Antibody substitutions against a MarR family transcriptional regulator

The target is a MarR family transcriptional regulator from Eubacteriales, possibly a single domain of it.

Target sequence: MKNYSSDNIGYLINKASRSLRWQLNKSLEKYNITSTQWSVLKDLNILSEKNRNQEATPAAIANRLNMDRPTMSGVMNRLVKNGWIKTETNPGDKRSQIINLTDKSKDVLFELEALSDEILIQALKEFETEEKEILKGLLIRIIDNLT

Starting antibody Fv, numbered sequentially along each chain: VH: EVQLVQSGAEVKKPGASVKVSCKASGYTFTRNFMYWVRQAPGQGLEWIGEIYLLDGDINFNEKFKSRATLTVDTSTSTAYLELSSLRSEDTAVYYCARRGPGYYWGQGTLVTVSS VL: DIQMTQSPSSLSASVGDRVTITCKASQNILPLLAWFQQKPGKAPKGLIYSADTLQSGVPSRFSGSGSGTDFTLTISSLQPEDFATYYCQQRYDTPHTFGQGTKVEIK

Predicted structure:
């Protein structure tokens, strides 16, 4: 059952990724936030952290997240309705909007990011520092080979 | 092991102002809120407002909005509450609190307003 | 403003008792609720955040549950150091209102 020696590396990478996401998704459910909504909130948080709020238009977010425009529109409507984001007219283009996090979102994002860090700590428990560095290096090499 | 350390007790006359400081030790938060809460003698807890440490965005309880000012000095990791036009009913212990995983509170600052 | 109503306002209990305190919000606040403990002359102490998540360093006899409008703090076996006043607070919308408190006294 817990013998993984016969599984290929690709399957193991995917299973580890899904397991980490599963742990986070359970916490997202208690806030009534879908993983797609979470992706939008994280994108906005990254822009805010980098002082790039002017890039927070629906079109730009959809493009960065590789999301089609009808799906983005539905996600945005749900996030506004539930008080996770607010919109304002784009001063540079009055036919588009700038999307901002609400204070409720900033608060919840702080907790969920801390939880995500704790999940990773648990996943890597009893790893030696050298093992963590090797793993990081190997994952980076995989990413580089595919991009 | 102390995380939030507040300034000492104050005695003020009606109409004066008070400025309470809250120094965070061992932490620097840029994506976090600092809360201010007060407790009048024998009473429950009353939320005054909050400041987001990254951009300085402030939300007030409307009751205090005209008299309260929240600021932060990120170089010293210190938040400030200033309350003006003090009245006797402003006599309370004033607390700062921060978000971490959970909530962490300062020790409180007694402000006494008497003539 | 969102009203937070705690029940009971006070209770008397013995060491070892199971104690349950409830907090009711005037509207859906998701799980955006925290519980605090306060002893006389001391600052409040965080116990539970986001309705059911135990804060680090808080004894496991404390637990929280609920979502929406109805929330519960439970102390599974009351200890001498647990005699205090307990507050809930919502952070769904400003002002972030507190319940009126529940005083837990020794019987």
């Amino acid at each position: 059952m817990k013998n993984y020696s016969s599984d290929n590396i690709g399957y193991l990478i995917n299973k580890a990724s899904r397991s980490l996401r599963w742990q986070l998704n359970k916490s997202l459910e208690k806030y009534n936030i879908t993983s797609t909504q979470w992706s939008v909130l994280k994108d906005l948080n990254i822009l805010s952290e980098k002082n790039r709020n002017q890039e927070a238009t629906p079109a730009a977010i959809a493009n960065r997240l590789n999301m089609d425009r009808p799906t983005m529109s539905g996600v945005m409507n749900r996030l506004v309705k539930n008080g996770w984001i607010k919109t304002e007219t784009n001063p540079g283009d009055k036919r588009s909007q700038i999307i901002n996090l609400t204070d409720k979102s900033k608060d919840v994002l702080f907790e969920l990011e801390a939880l995500s860090d704790e999940i990773l700590i648990q996943a890597l428990k009893e790893f030696e520092t050298e093992e963590k560095e090797i793993l990081k290096g190997l994952l980076i090499r995989i990413i580089d080979n595919l991009t | 092991e102390v995380q939030l350390v507040q300034s000492g007790a104050e005695v003020k006359k009606p109409g004066a102002s008070v400025k309470v400081s809250c120094k965070a030790s061992g932490y620097t938060f840029t994506r976090n809120f600092m809360y201010w809460v007060r407790q009048a003698p024998g009473q429950g807890l009353e939320w005054i407002g909050e400041i987001y440490l990254l951009d300085g965005d402030i939300n007030f309880n409307e009751k205090f909005k005209s008299r309260a000012t929240l600021t932060v000095d990120t170089s010293t990791s210190t938040a400030y509450l200033e309350l003006s036009s003090l009245r006797s009913e402003d006599t309370a212990v004033y607390y700062c609190a921060r978000r971490g995983p959970g909530y962490y509170w300062g020790q409180g600052t007694l402000v006494t307003v008497s003539s | 403003d969102i009203q937070m109503t705690q029940s009971p306002s006070s209770l008397s209990a013995s060491v070892g008792d199971r104690v349950t305190i409830t907090c009711k919000a005037s509207q859906n606040i998701l799980p955006l609720l925290a519980w605090f403990q306060q002893k006389p002359g001391k600052a409040p102490k965080g116990l539970i955040y986001s309705a059911d998540t135990l804060q680090s360093g808080v004894p496991s006899r404390f637990s929280g549950s609920g979502s929406g409008t109805d929330f519960t703090l439970t102390i599974s076996s009351l200890q001498p150091e647990d005699f205090a006043t307990y507050y809930c607070q919502q952070r769904y919308d400003t002002p972030h209102t507190f319940g009126q408190g529940t005083k837990v006294e020794i019987k």

Every structure and binding effect here is a computer prediction, not a measurement.

1. Is it correct to say that heavy-chain F29S+G102N outperforms the starting design in binding the target? Prediction: Yes, it is expected to outperform it, and becomes the working design. Neither position, in CDR-H1 and CDR-H3 respectively, has a steady target contact before or after. Elsewhere, light-chain H96 replaces heavy-chain N59 as a hydrogen-bond partner of target D103, and heavy-chain D57 no longer sits near that like charge. Any benefit is probably indirect.

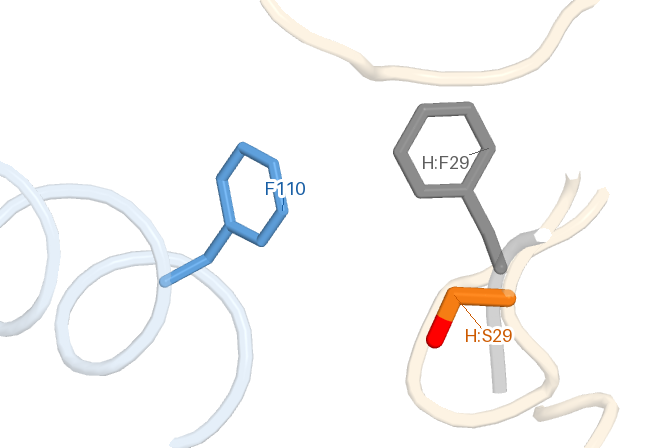
Heavy-chain F29S near target F110, with the old side chain gray, the new one orange and the target blue. These views use one predicted model apiece and draw its polar contacts as dashes; the discussion ignores those that don't recur across predictions.

2. Does heavy-chain Y52F+Y103P make the antibody stick better to the target? Prediction: No, computed binding is far worse, and the complex cannot be placed reliably. Heavy-chain Y52 in CDR-H2 had rested against target K106, while heavy-chain Y103 had no lasting contact. Losing the hydroxyl at position 52 may matter, or proline may distort CDR-H3.

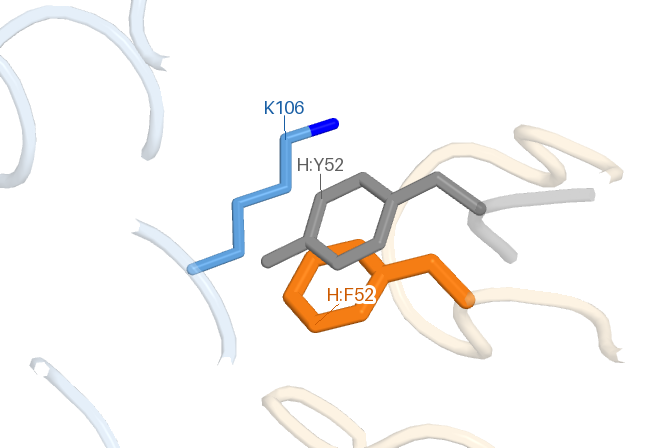
Heavy-chain Y52F beside target K106.

3. Can heavy-chain M34W + light-chain Y92D be regarded as beneficial for engaging the target? Prediction: Yes, it is modelled as beneficial, and both substitutions join the working design. In CDR-L3, a tyrosine lying against target K104 becomes an aspartate that forms a salt bridge with it. This charge pairing is a plausible cause. However, heavy-chain L54 also gains contact with target E49, and the new tryptophan could help without touching the target.

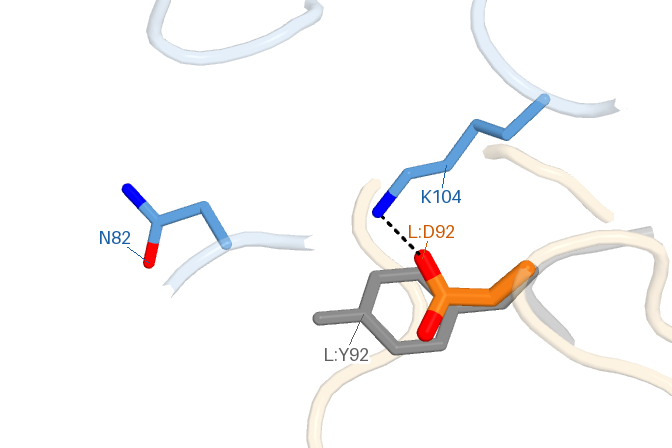
Light-chain Y92D with target N82 and K104.

4. Is heavy-chain F33Y + light-chain D92S the better binder here? Prediction: No, it is predicted to be worse than the working design. Serine gives up the salt bridge and only grazes target K104. In CDR-H1, tyrosine keeps phenylalanine's contacts with target D103 and K106 but loses D107. Either loss could contribute.

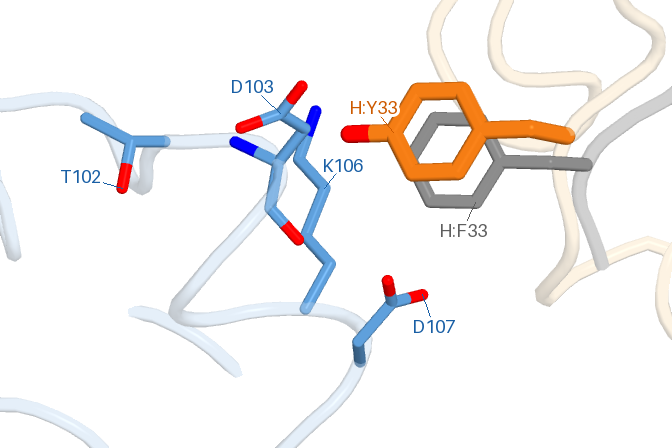
Heavy-chain F33Y with target T102, D103, K106 and D107.

5. Is heavy-chain R31N+F33I a gain, a loss or neutral for binding? Prediction: A computed loss. Arginine's salt bridges to target E49 and E113 give way to an asparagine contact with target F110. Isoleucine keeps target D107 and reaches F110, but abandons D103 and K106, which the aromatic ring had covered. Light-chain H96 also loses its hydrogen bond to target D103. This trial alone cannot separate the two CDR-H1 substitutions.

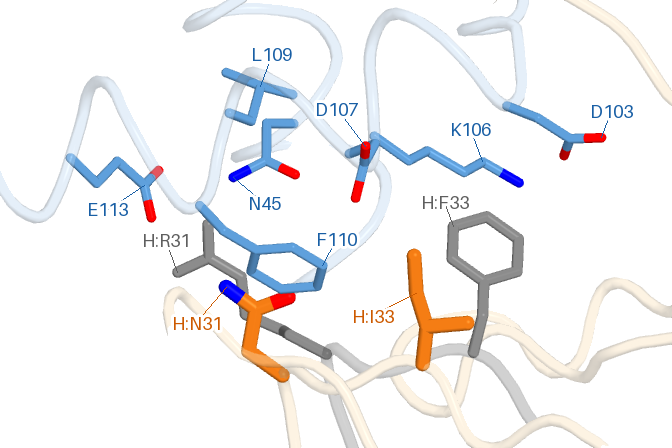
Heavy-chain R31N+F33I with target residues including D103, K106, D107, F110 and E113.

6. Is it correct to say that heavy-chain R31N alone outperforms the working design? Prediction: Yes, it is expected to bind better, and is carried forward. The shorter, neutral asparagine hydrogen-bonds to target D107 and lies against F110. That apparently outweighs losing the salt bridges to target E49 and E113, along with the contact between light-chain L30 and target W84. The comparison also points to heavy-chain F33I as the harmful substitution in trial 5.

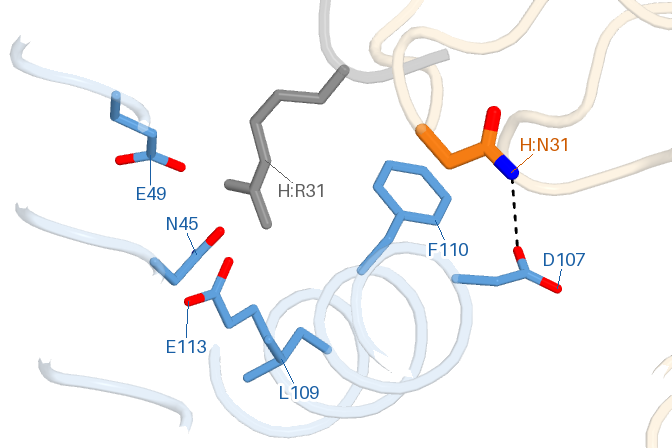
Heavy-chain R31N with target residues including E49, D107, F110 and E113.

7. Does light-chain L30F give the antibody a better grip on the target? Prediction: No, it makes modelled binding worse. This CDR-L1 leucine sits against target N32, whereas phenylalanine merely brushes target K30. Across the interface, heavy-chain N31 loses target D107 and F110, and heavy-chain E50 loses its packing against target D103. The larger ring may fit poorly and shift how the antibody sits.

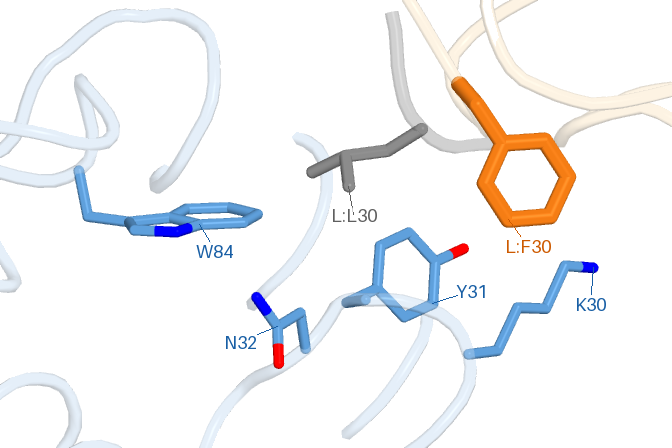
Light-chain L30F with target K30, Y31, N32 and W84.

8. Can heavy-chain N59H be regarded as beneficial for target engagement? Prediction: No, it is computed to be detrimental. Histidine in CDR-H2 packs against target D103, which asparagine scarcely reached, and heavy-chain L54 gains target S48. But heavy-chain E50 loses its packing against target D103, and heavy-chain N31 switches its hydrogen bond from target D107 to E49. The added contacts may displace more useful ones.

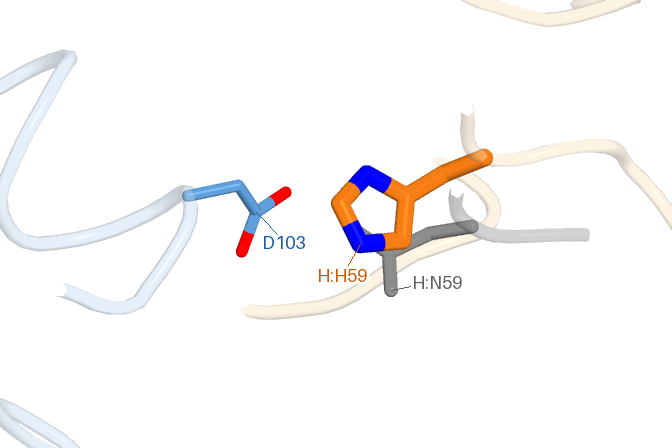
Heavy-chain N59H beside target D103.

9. Is heavy-chain Y52L + light-chain L32D a better binder than the working design? Prediction: No, it is predicted to be far worse, with no dependable bound arrangement. The tyrosine had lain against target K106, and the CDR-L1 leucine against target Y31 and K104. Removing an aromatic face could be costly, as could putting a charge where a nonpolar side chain packed, but their shares are unknown.

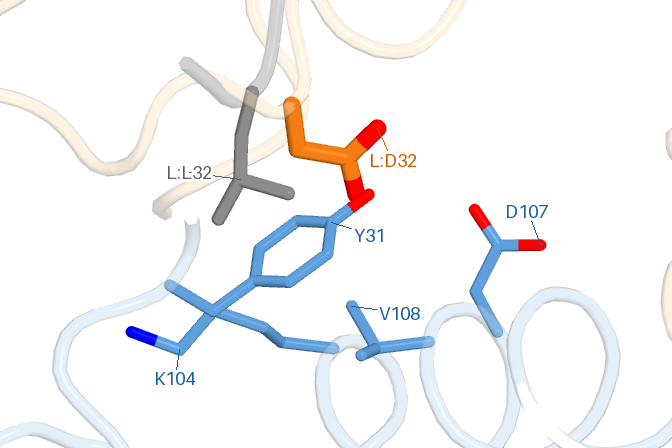
Light-chain L32D overlaid on the working design's pose, with target Y31, K104, D107 and V108.

10. Should heavy-chain Y52W+G100Y be labelled a gain, a loss or neutral for binding? Prediction: A modelled loss. Tryptophan retains the contact with target K106. In CDR-H3, the new tyrosine and neighboring P101 both settle against target F110, which glycine hardly touched. Heavy-chain F33 gains target D107, while heavy-chain N31 again trades its hydrogen bond from target D107 to E49. The extra packing does not explain the result; that trade, or the loss of glycine's flexibility, might.

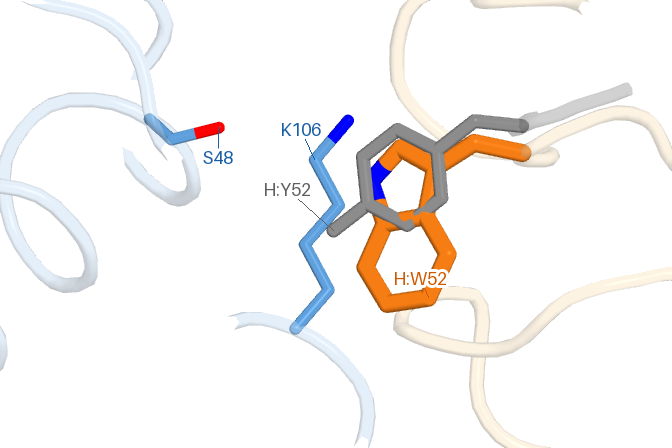
Heavy-chain Y52W with target S48 and K106.

11. Is it correct to say that light-chain L32Y outperforms the working design? Prediction: No, it is expected to underperform by a wide margin. No trustworthy complex emerges, so tyrosine's contacts are unknown. Leucine had fitted against target Y31 and K104, and this single substitution suggests that the space does not accept a larger ring with a polar tip.

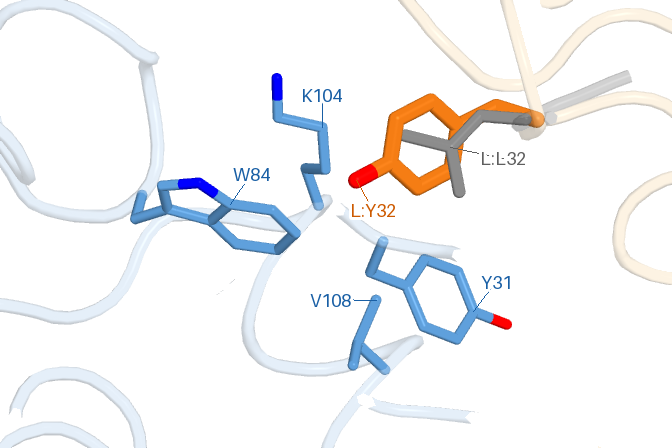
Light-chain L32Y with target Y31, W84, K104 and V108.

12. Does heavy-chain S29F + light-chain D92W help the antibody stick to the target? Prediction: No, computed binding gets worse. Restoring phenylalanine removes serine's glancing contact with target F110, and tryptophan lies against target K104 without the salt bridge. Heavy-chain N31 exchanges target D107 and F110 for E49, and heavy-chain D57 loses a salt bridge to target K86. Like trial 4, this fits a preference for an acid opposite target K104 without isolating it.

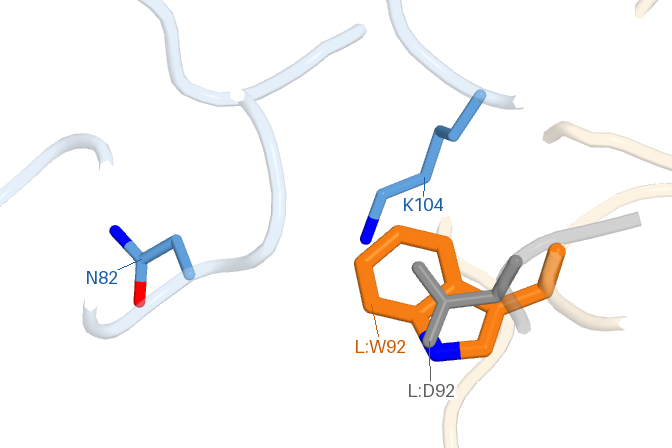
Light-chain D92W with target N82 and K104.

13. Can heavy-chain Y35F + light-chain Y49R be considered beneficial for binding? Prediction: No, it is modelled as detrimental. The light-chain framework tyrosine had rested against target E111, and arginine forms salt bridges with both D107 and E111. Yet heavy-chain R99 loses its own bridge to target E111, and heavy-chain N31 loses target D107 and F110, suggesting competition for acids that already have partners. Removing the hydroxyl at heavy-chain position 35 also ends a faint contact with target D107.

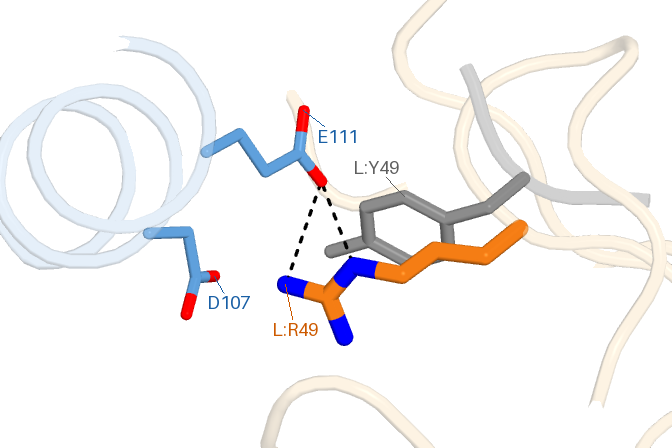
Light-chain Y49R with target D107 and E111.

14. Is heavy-chain F33H + light-chain L32Y the better binder here? Prediction: No, it is predicted to be far worse, and its placement on the target is uncertain. Phenylalanine had covered target D103 and K106, and leucine target Y31 and K104. Light-chain L32Y caused a large predicted loss by itself in trial 11, so little can be inferred about the histidine.

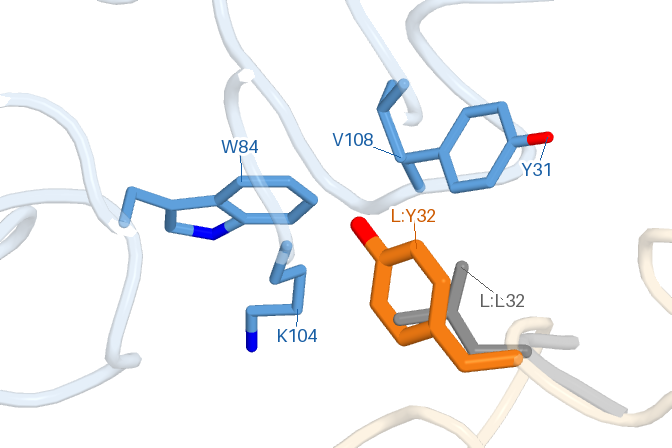
Light-chain L32Y overlaid on the working design's pose, with target Y31, W84, K104 and V108.

15. Does heavy-chain F33Y+Y35F count as a gain, a loss or neutral for binding? Prediction: A large computed loss. The new tyrosine keeps the packing against target D103 and K106 and adds a hydrogen bond to the D103 backbone. Meanwhile, target D107 loses its slight contact with heavy-chain position 35 and its hydrogen bond from heavy-chain N31, which turns to target E49. These modest changes do not account for the size of the drop. Each substitution also appeared in an earlier unfavorable pair, but neither is tested alone.

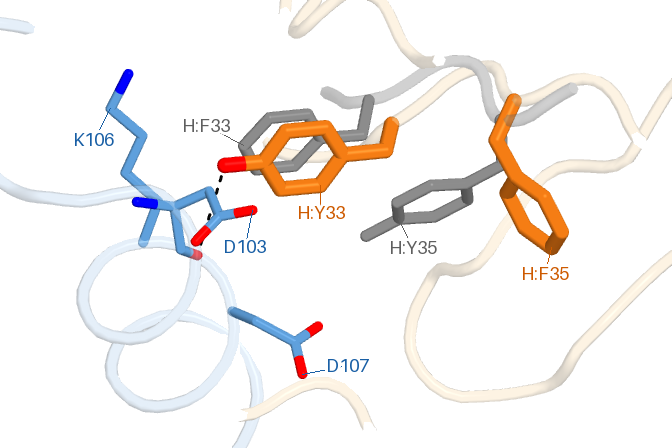
Heavy-chain F33Y+Y35F with target D103, K106 and D107.

The best design overall is the one from trial 6, carrying heavy-chain F29S+R31N+M34W+G102N and light-chain Y92D. It is predicted to bind far better than the starting design, with moderate confidence in the modelled interface.

Final design: VH: EVQLVQSGAEVKKPGASVKVSCKASGYTSTNNFWYWVRQAPGQGLEWIGEIYLLDGDINFNEKFKSRATLTVDTSTSTAYLELSSLRSEDTAVYYCARRGPNYYWGQGTLVTVSS VL: DIQMTQSPSSLSASVGDRVTITCKASQNILPLLAWFQQKPGKAPKGLIYSADTLQSGVPSRFSGSGSGTDFTLTISSLQPEDFATYYCQQRDDTPHTFGQGTKVEIK

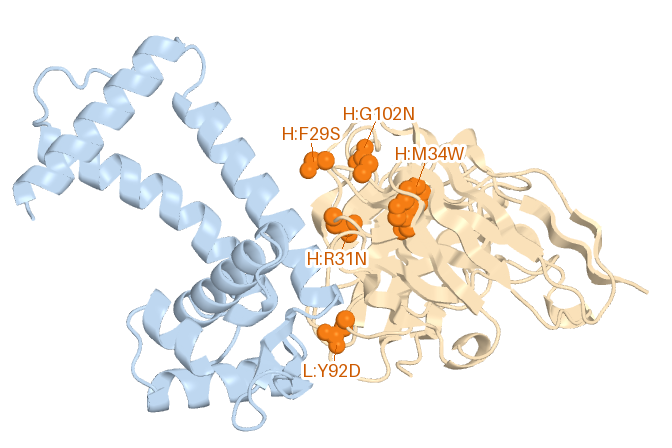
The whole final complex, with the target pale blue, the antibody pale orange and side chains that differ from the start as orange spheres.

What does this target want from a binder? The predictions favor matched charges and snug packing along its helical stretch from D103 to E111. Its lysines take acidic partners: light-chain D92 for target K104, and heavy-chain D55 and D57 for target K106, with D57 also reaching target K86. Its acids take basic or hydrogen-bonding partners: heavy-chain R99 for target D107 and E111, light-chain R91 for target D107, and light-chain H96 for target D103. At heavy-chain position 31, asparagine reaching target D107 and F110 is favored over arginine, the only gain traced to a single substitution.

For packing, the predictions favor keeping aromatic heavy-chain F33 and Y52 against target K106, and leucines at light-chain positions 30 and 32 against target N32 and Y31 respectively. Light-chain S50, D52 and T53 supply polar contacts to target K30, though no trial varies them.

The clearest things to avoid are aromatic rings in place of those leucines, especially light-chain L32Y, along with heavy-chain F33I and N59H. Paired substitutions also argue, less directly, against proline at heavy-chain position 103, bulk at heavy-chain position 100, removing the heavy-chain Y35 hydroxyl, and adding another arginine near target D107 and E111. Several variants add contacts while disturbing existing ones and are predicted to bind worse, so a substitution is best judged across the whole interface.